Target, the metal-binding domain-containing protein of the mycothiol-dependent maleylpyruvate isomerase family from Tsukamurella (possibly one domain of it): MTTSLWFDSIAADGARIAATDPAVLDRPVPSCPGWTVRDLVIHTGAANRWATMFLQAGPDSKERFAPDVSDAPDGAALLDWYSGVVAALLDELRAHDPDEPARAFIGRTRARFWMRRMTQEVSVHRWDLQNSLPGGAEPIDPAVAADGITELTQMQMPLIIGKQGLGDHLDGATIAVVATDTGDEWVLRLRKDGVDVLGGEDALAPADVTLRGTASDLELVLWRRLPVDTVDLRGERSILDGLLDTLVI

Starting binder, a nanobody: EVQLVESGGGLVQAGGFLRLSCELRGSDFDVFGSAWFRQAPGKEREFVAGMSFKTIYAEFVKGRFTISRDNAKSTVYLQMSSLKPEDTAIYFCARSFGSRGLENEKAWHYWGRGTQVTVSS

Here is the predicted structure of the unmutated complex.
């Protein structure tokens, strides 16, 4: 995945969020229970600002951050505020080599962590916003969605499963995720305290459950935005249900 | 290793005050969300208050408890006032990477061991 794809995606989806009709700010967001569209915009700005703060501080900083969004205005001005926040994020992201050291909430990493993380943050919340509207949501770009599934398997799944654990009945279970539009495949082996992404010969064995669909639908199912019935599922559904019950973000 | 350490619990008379503290240790980084939950004997653990980009309180504590944080100390607080005997419980702090579904116990990824609060008549 190139940096231009990440930056272009943030710019495009950020512009879509900023172009929201202010009349809908009080509408509930079904995919984020308890949030209004206003809450979604403020949250997305907070996350964008948080990434900016980490990148500005650099890889060696010990400073502790919480994003301050007390400057977020009421009403239509909120959208201009968000436009400024995402523009500042893009300026910061573009100033970094993707391979240079950086600091994140998971420890020392590379700047590309934030480029990917913020692409996913903005893209999924753009989908959440549109999903709150009568016209419905445009899919997530296939390449962006596939990259988001990769991120989920590399970061959120190991982190959350490591903290929460999985039930004994899920230990050793395998899940295949097949993006029919991009051709990408992920084969996962669940452990009580983690997840392995299988490759090569290990990935060729039939999985206990297989999900097939567009990358966008697959990512949104794994992020608990869409019901499992959105994608083609073959095999032991209870394995997927157990994983999704653990992955609460 | 990330560790959450609660303090400030104890025995207090009805109508009294307590301030609970929860320090994040073993990490130089803050996580996005903070919350307090409580569990009375024989009851399920229940949400008390949470904060991320916004602050949410359970209905039974609105107006009496205040959640706050000190980012420099990696500490979140629960200021408790007008305490009632029914507030007697073990109070747990929690931290999360996200801010969606703050009232849902499963949304919280790091938990403390809890601190006992006992409110006498």
């Amino acid at each position: 995945m190139t940096t231009s794809l990440w930056f272009d995606s943030i710019a495009a989806d950020g512009a879509r969020i900023a172009a929201t009709d202010p009349a809908v700010l009080d509408r509930p967001v079904p995919s984020c229970p308890g949030w209004t569209v206003r809450d979604l915009v403020i949250h997305t700005g907070a996350a964008n600002r948080w990434a900016t703060m980490f990148l500005q501080a650099g890889p060696d900083s010990k400073e502790r951050f919480a994003p301050d969004v007390s400057d977020a205005p009421d009403g239509a001005a909120l959208l201009d505020w968000y436009s400024g926040v995402v523009a500042a994020l893009l300026d910061e992201l573009r100033a970094h080599d993707p391979d240079e050291p950086a600091r994140a909430f998971i420890g020392r990493t590379r700047a590309r962590f934030w480029m990917r993380r913020m692409t996913q943050e903005v893209s999924v919340h753009r989908w959440d916003l549109q999903n709150s509207l009568p016209g419905g949501a445009e899919p997530i770009d296939p390449a962006v969605a596939a990259d988001g599934i990769t991120e989920l398997t590399q970061m959120q799944m190991p982190l959350i499963i490591g903290k929460q654990g999985l039930g004994d009945h899920l230990d050793g279970a395998t899940i295949a995720v097949v993006a029919t539009d991009t051709g990408d495949e992920w084969v996962l082996r669940l452990r009580k305290d983690g997840v392995d992404v299988l490759g090569g010969e290990d990935a060729l064995a039939p999985a206990d459950v297989t999900l097939r669909g567009t990358a966008s639908d697959l990512e949104l199912v794994l992020w608990r935005r869409l019901p499992v019935d959105t994608v083609d599922l073959r095999g032991e559904r209870s394995i997927l249900d157990g994983l999704l019950d653990t992955l609460v973000i | 290793e990330v560790q959450l350490v609660e303090s400030g619990g104890g025995l207090v008379q009805a109508g009294g005050f307590l301030r609970l503290s929860c320090e994040l240790r073993g990490s130089d980084f803050d996580v996005f969300g903070s919350a307090w939950f409580r569990q009375a004997p024989g009851k399920e653990r229940e949400f008390v208050a949470g904060m991320s980009f916004k602050t949410i309180y359970a209905e039974f504590v609105k107006g009496r408890f205040t959640i706050s944080r000190d980012n420099a100390k990696s500490t979140v607080y629960l200021q408790m006032s007008s305490l009632k005997p029914e507030d007697t419980a073990i109070y747990f702090c929690a931290r999360s990477f996200g801010s969606r579904g703050l009232e849902n116990e499963k949304a919280w990824h790091y938990w403390g061991r809890g601190t006992q609060v006992t409110v006498s008549s």

Residues are numbered sequentially along each chain, without an antibody numbering scheme. Every structure and binding effect described here was computed, not measured.

The site combined helices and loops. On one side, the target offered Trp35 and a helical stretch from Asp39 to Phe54, which met the binder's CDR1 and CDR2. On the other, CDR3 reached the target's Phe105, its helical residues Leu159 to Gln164, and Val248 near the chain end. Arginines 64, 103, 224 and 225 of the target added positive charge.

The first step was W108E in CDR3, where the binder's Trp108 had only a backbone hydrogen bond to the target's Gln164. For binding, the swap was predicted to be beneficial, and it became the current lead. Glu108 formed a salt bridge with the target's Lys163, made backbone hydrogen bonds to Lys163 and Val248, and rested against Ile160 and Ile249. An acid beside a lysine probably contributed more than the idle indole had, although contacts also shifted as far away as CDR1.

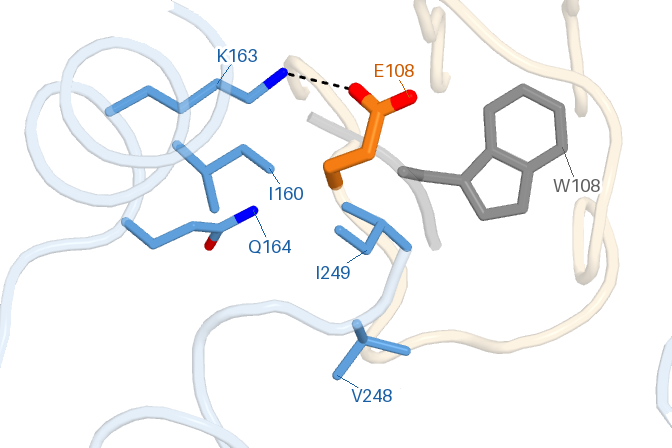
W108E near the target's Ile160, Lys163, Gln164, Val248 and Ile249, with the old binder laid onto the new pose; in the close-ups the old side chain is gray, the new one orange and target residues blue. These views use one predicted model apiece and draw its polar contacts as dashes; only those that persist from model to model count as bonds in the text.

Next came F97W, at a CDR3 phenylalanine that lay against the target's Phe105, Ile106 and Leu159. The expected result was no change in binding, so the current lead stood. Trp97 kept Phe105 and Leu159 and reached Gln156 and Ile160, but left Ile106. The larger ring seemed to trade one contact surface for another.

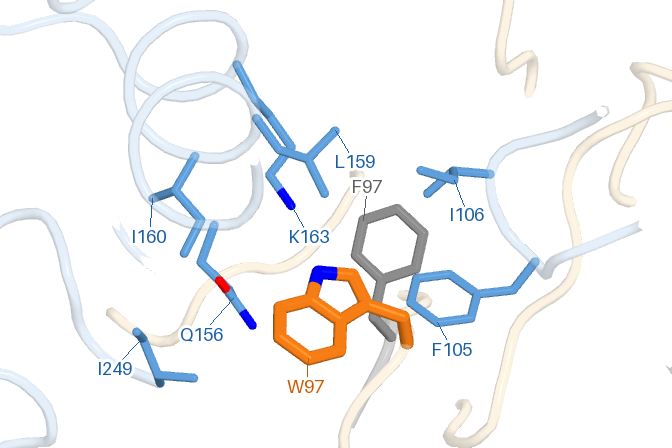
F97W with the target's Phe105, Ile106, Gln156, Leu159 and Ile160.

A107F enlarged a CDR3 alanine whose backbone was hydrogen-bonded to the target's Gln164. Its predicted affinity trailed that of the current lead, and it was dropped. Phe107 touched the target's Val248 and Ile249, while the Gln164 bond passed to the binder's Glu108, which lost Ile160. The binder's Asp30 also let go of the target's Phe105. Accommodating the ring may have cost more than its new contacts returned.

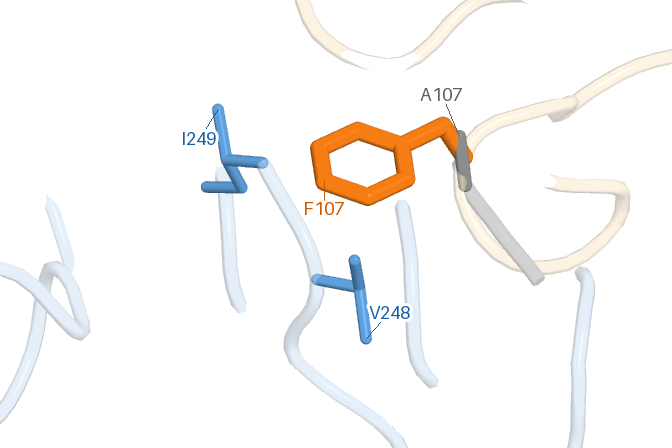
F107 replacing Ala107 (A107F) beside the target's Val248 and Ile249.

F97L returned to the phenylalanine lying on the target's Phe105, Ile106 and Leu159. With it in place, modelled binding was about the same as for the current lead, which was retained. Leu97 held Phe105 and Leu159, and the binder's Phe29 picked up Ile106. Taken with the tryptophan, this suggested that the patch accepted hydrophobic side chains of quite different sizes.

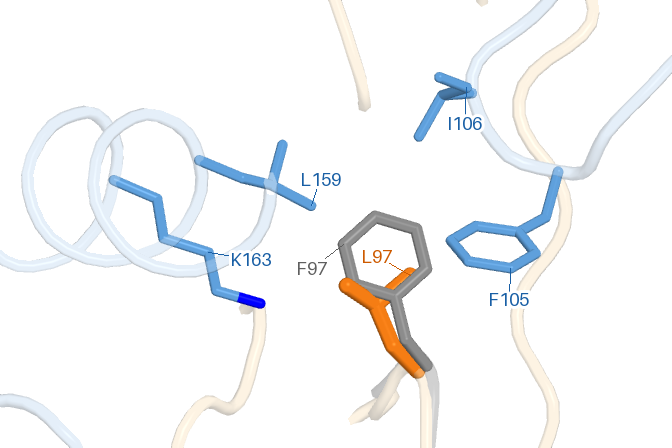
F97L with the target's Phe105, Ile106 and Leu159.

R100D reversed a charge in CDR3. The binder's Arg100 had hydrogen-bonded to the backbones of the target's Ser31 and Ile249 and lain along Cys32, Trp35 and Arg225, despite sharing the last one's charge. The prediction was that binding would be severely compromised, and the swap was discarded. Asp100 kept only Trp35 and made no salt bridge with Arg225. Arginine's reach and its ability to donate hydrogen bonds apparently outweighed the repulsion, so judging this position by charge alone would have misled.

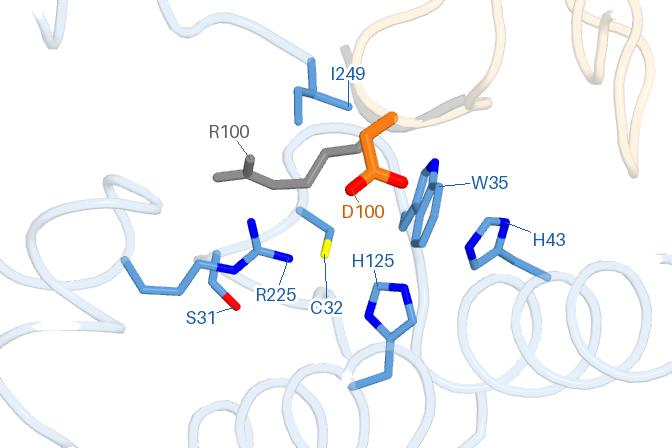
R100D among the target's Ser31, Cys32, Trp35, Arg225 and Ile249.

In CDR2, F53N replaced a ring nestled against the target's Trp35, Asp39, Ile42 and His43. The swap was computed to be very harmful and was not kept. Asn53 hydrogen-bonded to the backbone of Asp39 and still touched His43, but lost Trp35 and Ile42. The binder's Asp30 also lost its salt bridges to the target's Arg64 and Arg103. A small polar amide was probably a poor substitute for a broad nonpolar face.

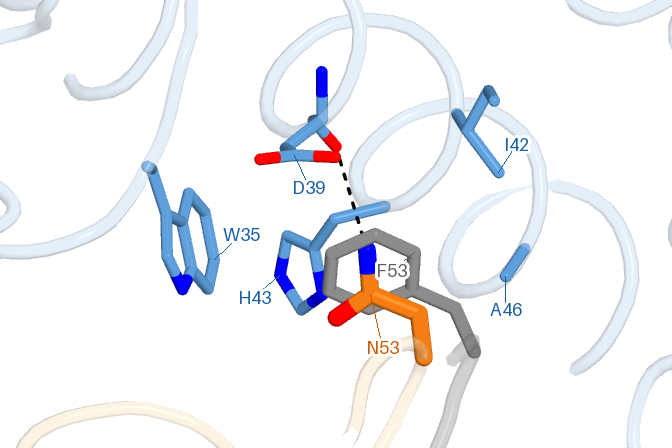
F53N with the target's Trp35, Asp39, Ile42 and His43.

S99A removed the hydroxyl from a CDR3 serine that had hydrogen-bonded to the target's His43. The predicted result was an improvement in binding, and this design became the current lead. Ala99 sat against the target's Trp35, with no other contacts changing. A hydrogen bond at an interface must repay the cost of shedding water, and here a methyl group beside an aromatic ring may have been the better bargain.

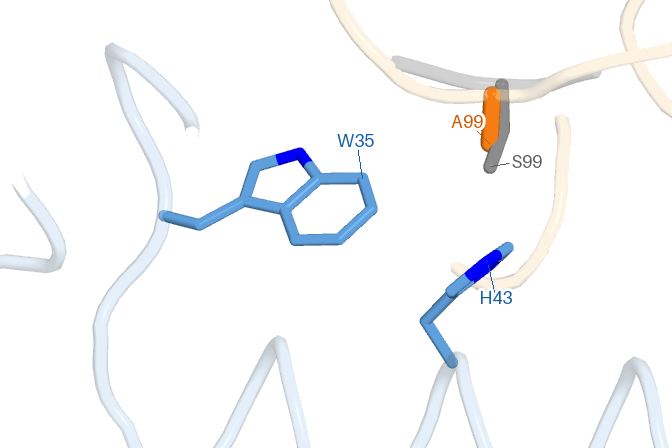
S99A beside the target's Trp35 and His43.

The next step, V31F, altered a CDR1 valine that only grazed the target's Trp50. Its computed affinity exceeded that of the current lead, so it was carried forward with W108E/S99A. Phe31 also just brushed Trp50, so its own contacts did not explain the gain. Nearby, the binder's Asp28 gained a backbone hydrogen bond to the target's Arg103 and Phe29 reached Leu159, while Asp30 lost its salt bridges to Arg64 and Arg103. The ring may have acted indirectly, by reshaping the loop.

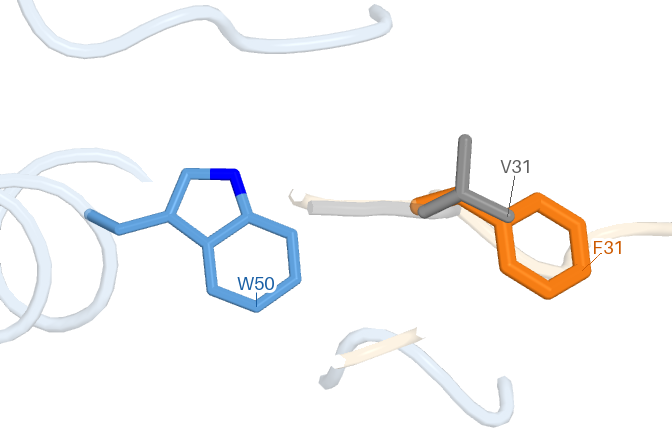
V31F next to the target's Trp50.

F32P changed the neighboring CDR1 residue, whose ring spanned the target's His43, Ala46, Ala47, Trp50 and Pro67. With proline in place, predicted binding was weaker than for the current lead, and the swap was set aside. Pro32 retained only Trp50, and the binder's Asp30 lost a hydrogen bond to the backbone of the target's Phe65. Proline likely left the space over the small alanines unfilled, and may also have constrained the loop.

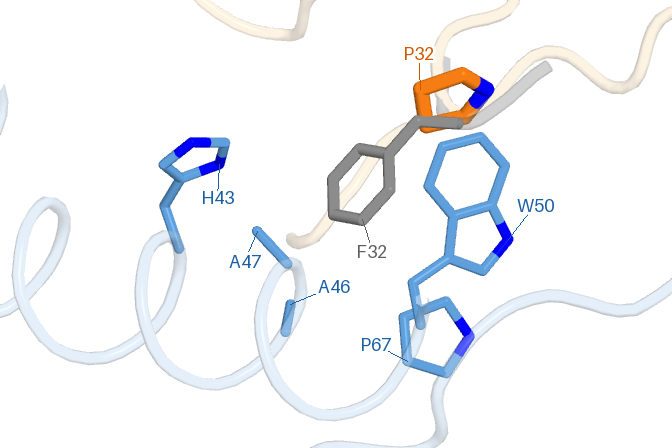
F32P with the target's His43, Ala46, Ala47, Trp50 and Pro67.

F29Q put a polar side chain where the binder's Phe29, also in CDR1, had touched the target's Ile106 and Leu159. Binding was expected to be essentially untouched, and the current lead stayed. Gln29 kept Ile106, lost Leu159 and made a backbone hydrogen bond to the target's Arg64. This ring appeared far more dispensable than the one at position 32.

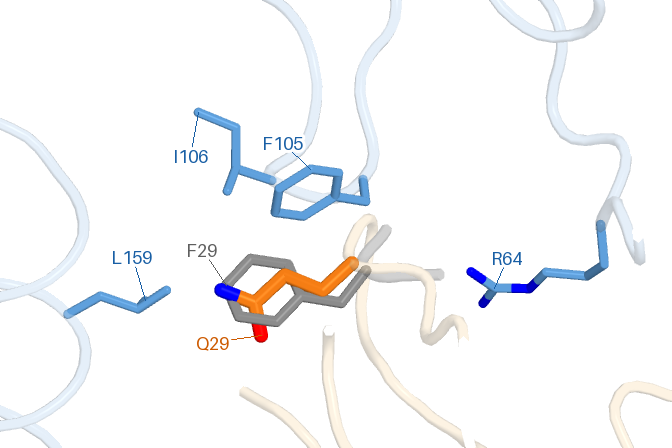
F29Q with the target's Arg64, Ile106 and Leu159.

S27T added a methyl group to a CDR1 serine that met the target's Arg64 through a backbone hydrogen bond. For predicted binding it was inconsequential, and it was not adopted. Thr27 made the same bond, as was reasonable for a contact that did not involve the binder's side chain.

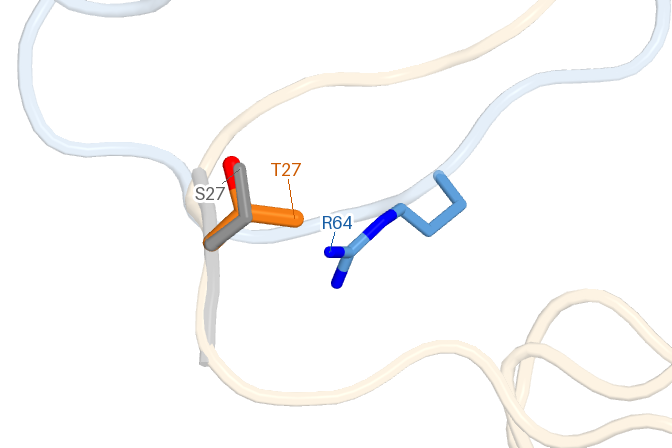
S27T beside the target's Arg64.

F53Q revisited the CDR2 ring that rested on the target's Trp35, Asp39, Ile42 and His43. The modelled result was a loss of binding, so Phe53 stayed. Gln53 touched all the same residues, though the binder's Phe29 shifted from the target's Ile106 and Leu159 to Phe105. Glutamine's extra length may explain why the penalty was milder than asparagine's had been. Since both amides fell short, the pocket seemed to favor a flat, nonpolar surface as well as reach.

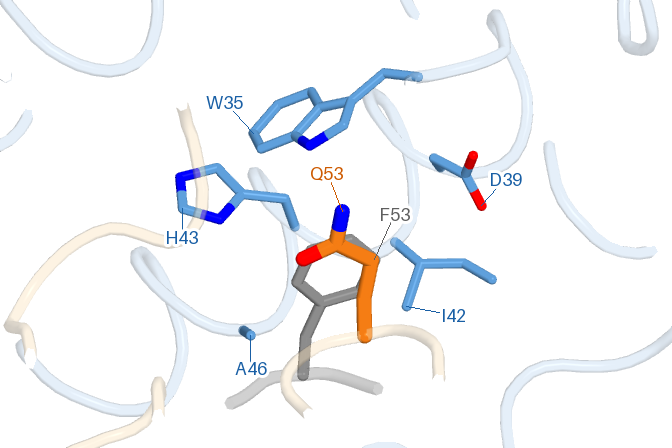
F53Q with the target's Trp35, Asp39, Ile42 and His43.

Y110F took the hydroxyl off a CDR3 tyrosine lying against the target's Lys163. Its predicted affinity roughly equalled that of the current lead, which remained in place. Phe110 lay against Lys163 too, suggesting that the hydroxyl had added little.

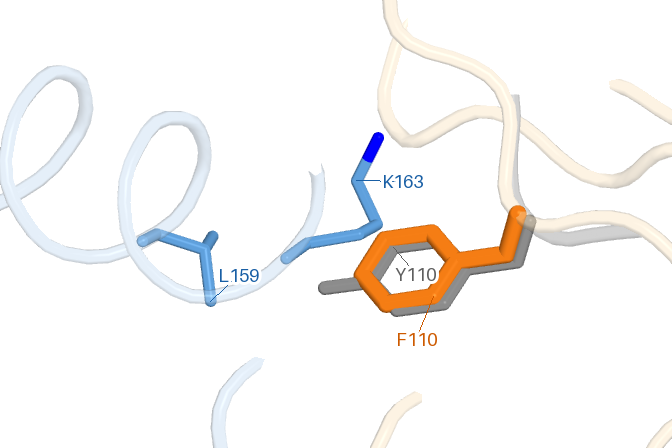
Y110F near the target's Leu159 and Lys163.

F29I tried a branched aliphatic residue in place of the ring touching the target's Ile106 and Leu159. With it, computed binding was about the same as for the current lead, and it was not taken up. Like glutamine, Ile29 kept Ile106 and bonded through its backbone to the target's Arg64. The binder's Asp30 regained its salt bridges while Asp28 and Asp30 each lost a hydrogen bond, so the rearrangements may have cancelled out.

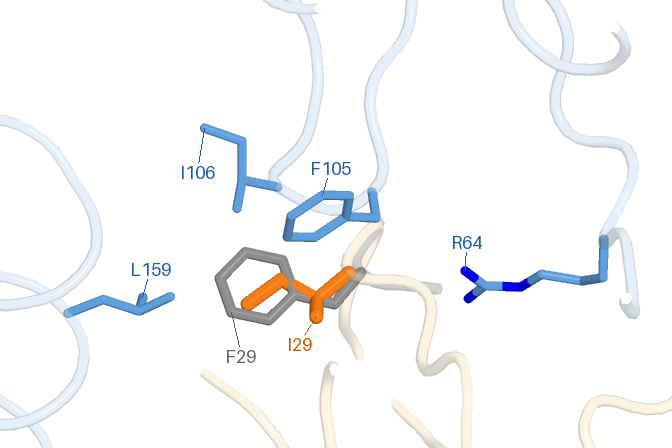
F29I with the target's Arg64, Ile106 and Leu159.

The best design overall carried V31F/S99A/W108E. It was predicted to bind far better than the starting nanobody, and its interface was modelled with confidence.

Its sequence: EVQLVESGGGLVQAGGFLRLSCELRGSDFDFFGSAWFRQAPGKEREFVAGMSFKTIYAEFVKGRFTISRDNAKSTVYLQMSSLKPEDTAIYFCARSFGARGLENEKAEHYWGRGTQVTVSS

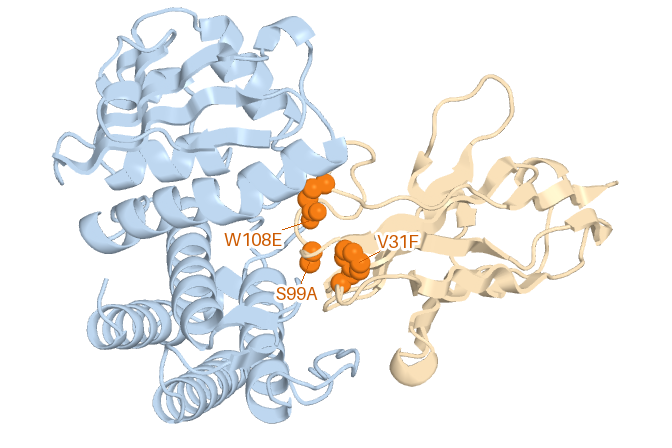
The whole final complex, with the target pale blue, the binder pale orange and the side chains that differ from the start as orange spheres.

For this target, the predictions favored an interface resting on the binder's Phe32, over the target's His43 to Trp50; Phe53, against Trp35 and Ile42; and Arg100, long enough to bond to the backbones of Ser31 and Ile249. They also favored an acid at binder position 108 facing the target's Lys163, a small nonpolar residue at 99 beside Trp35, and phenylalanine at 31, for less clear reasons. Position 97 accepted each hydrophobic side chain tried, and 27, 29 and 110 tolerated their swaps without predicted gain. The changes to avoid were amides at 53, proline at 32, a bulky ring at 107, and aspartate at 100, however inviting the target's nearby arginine made it look.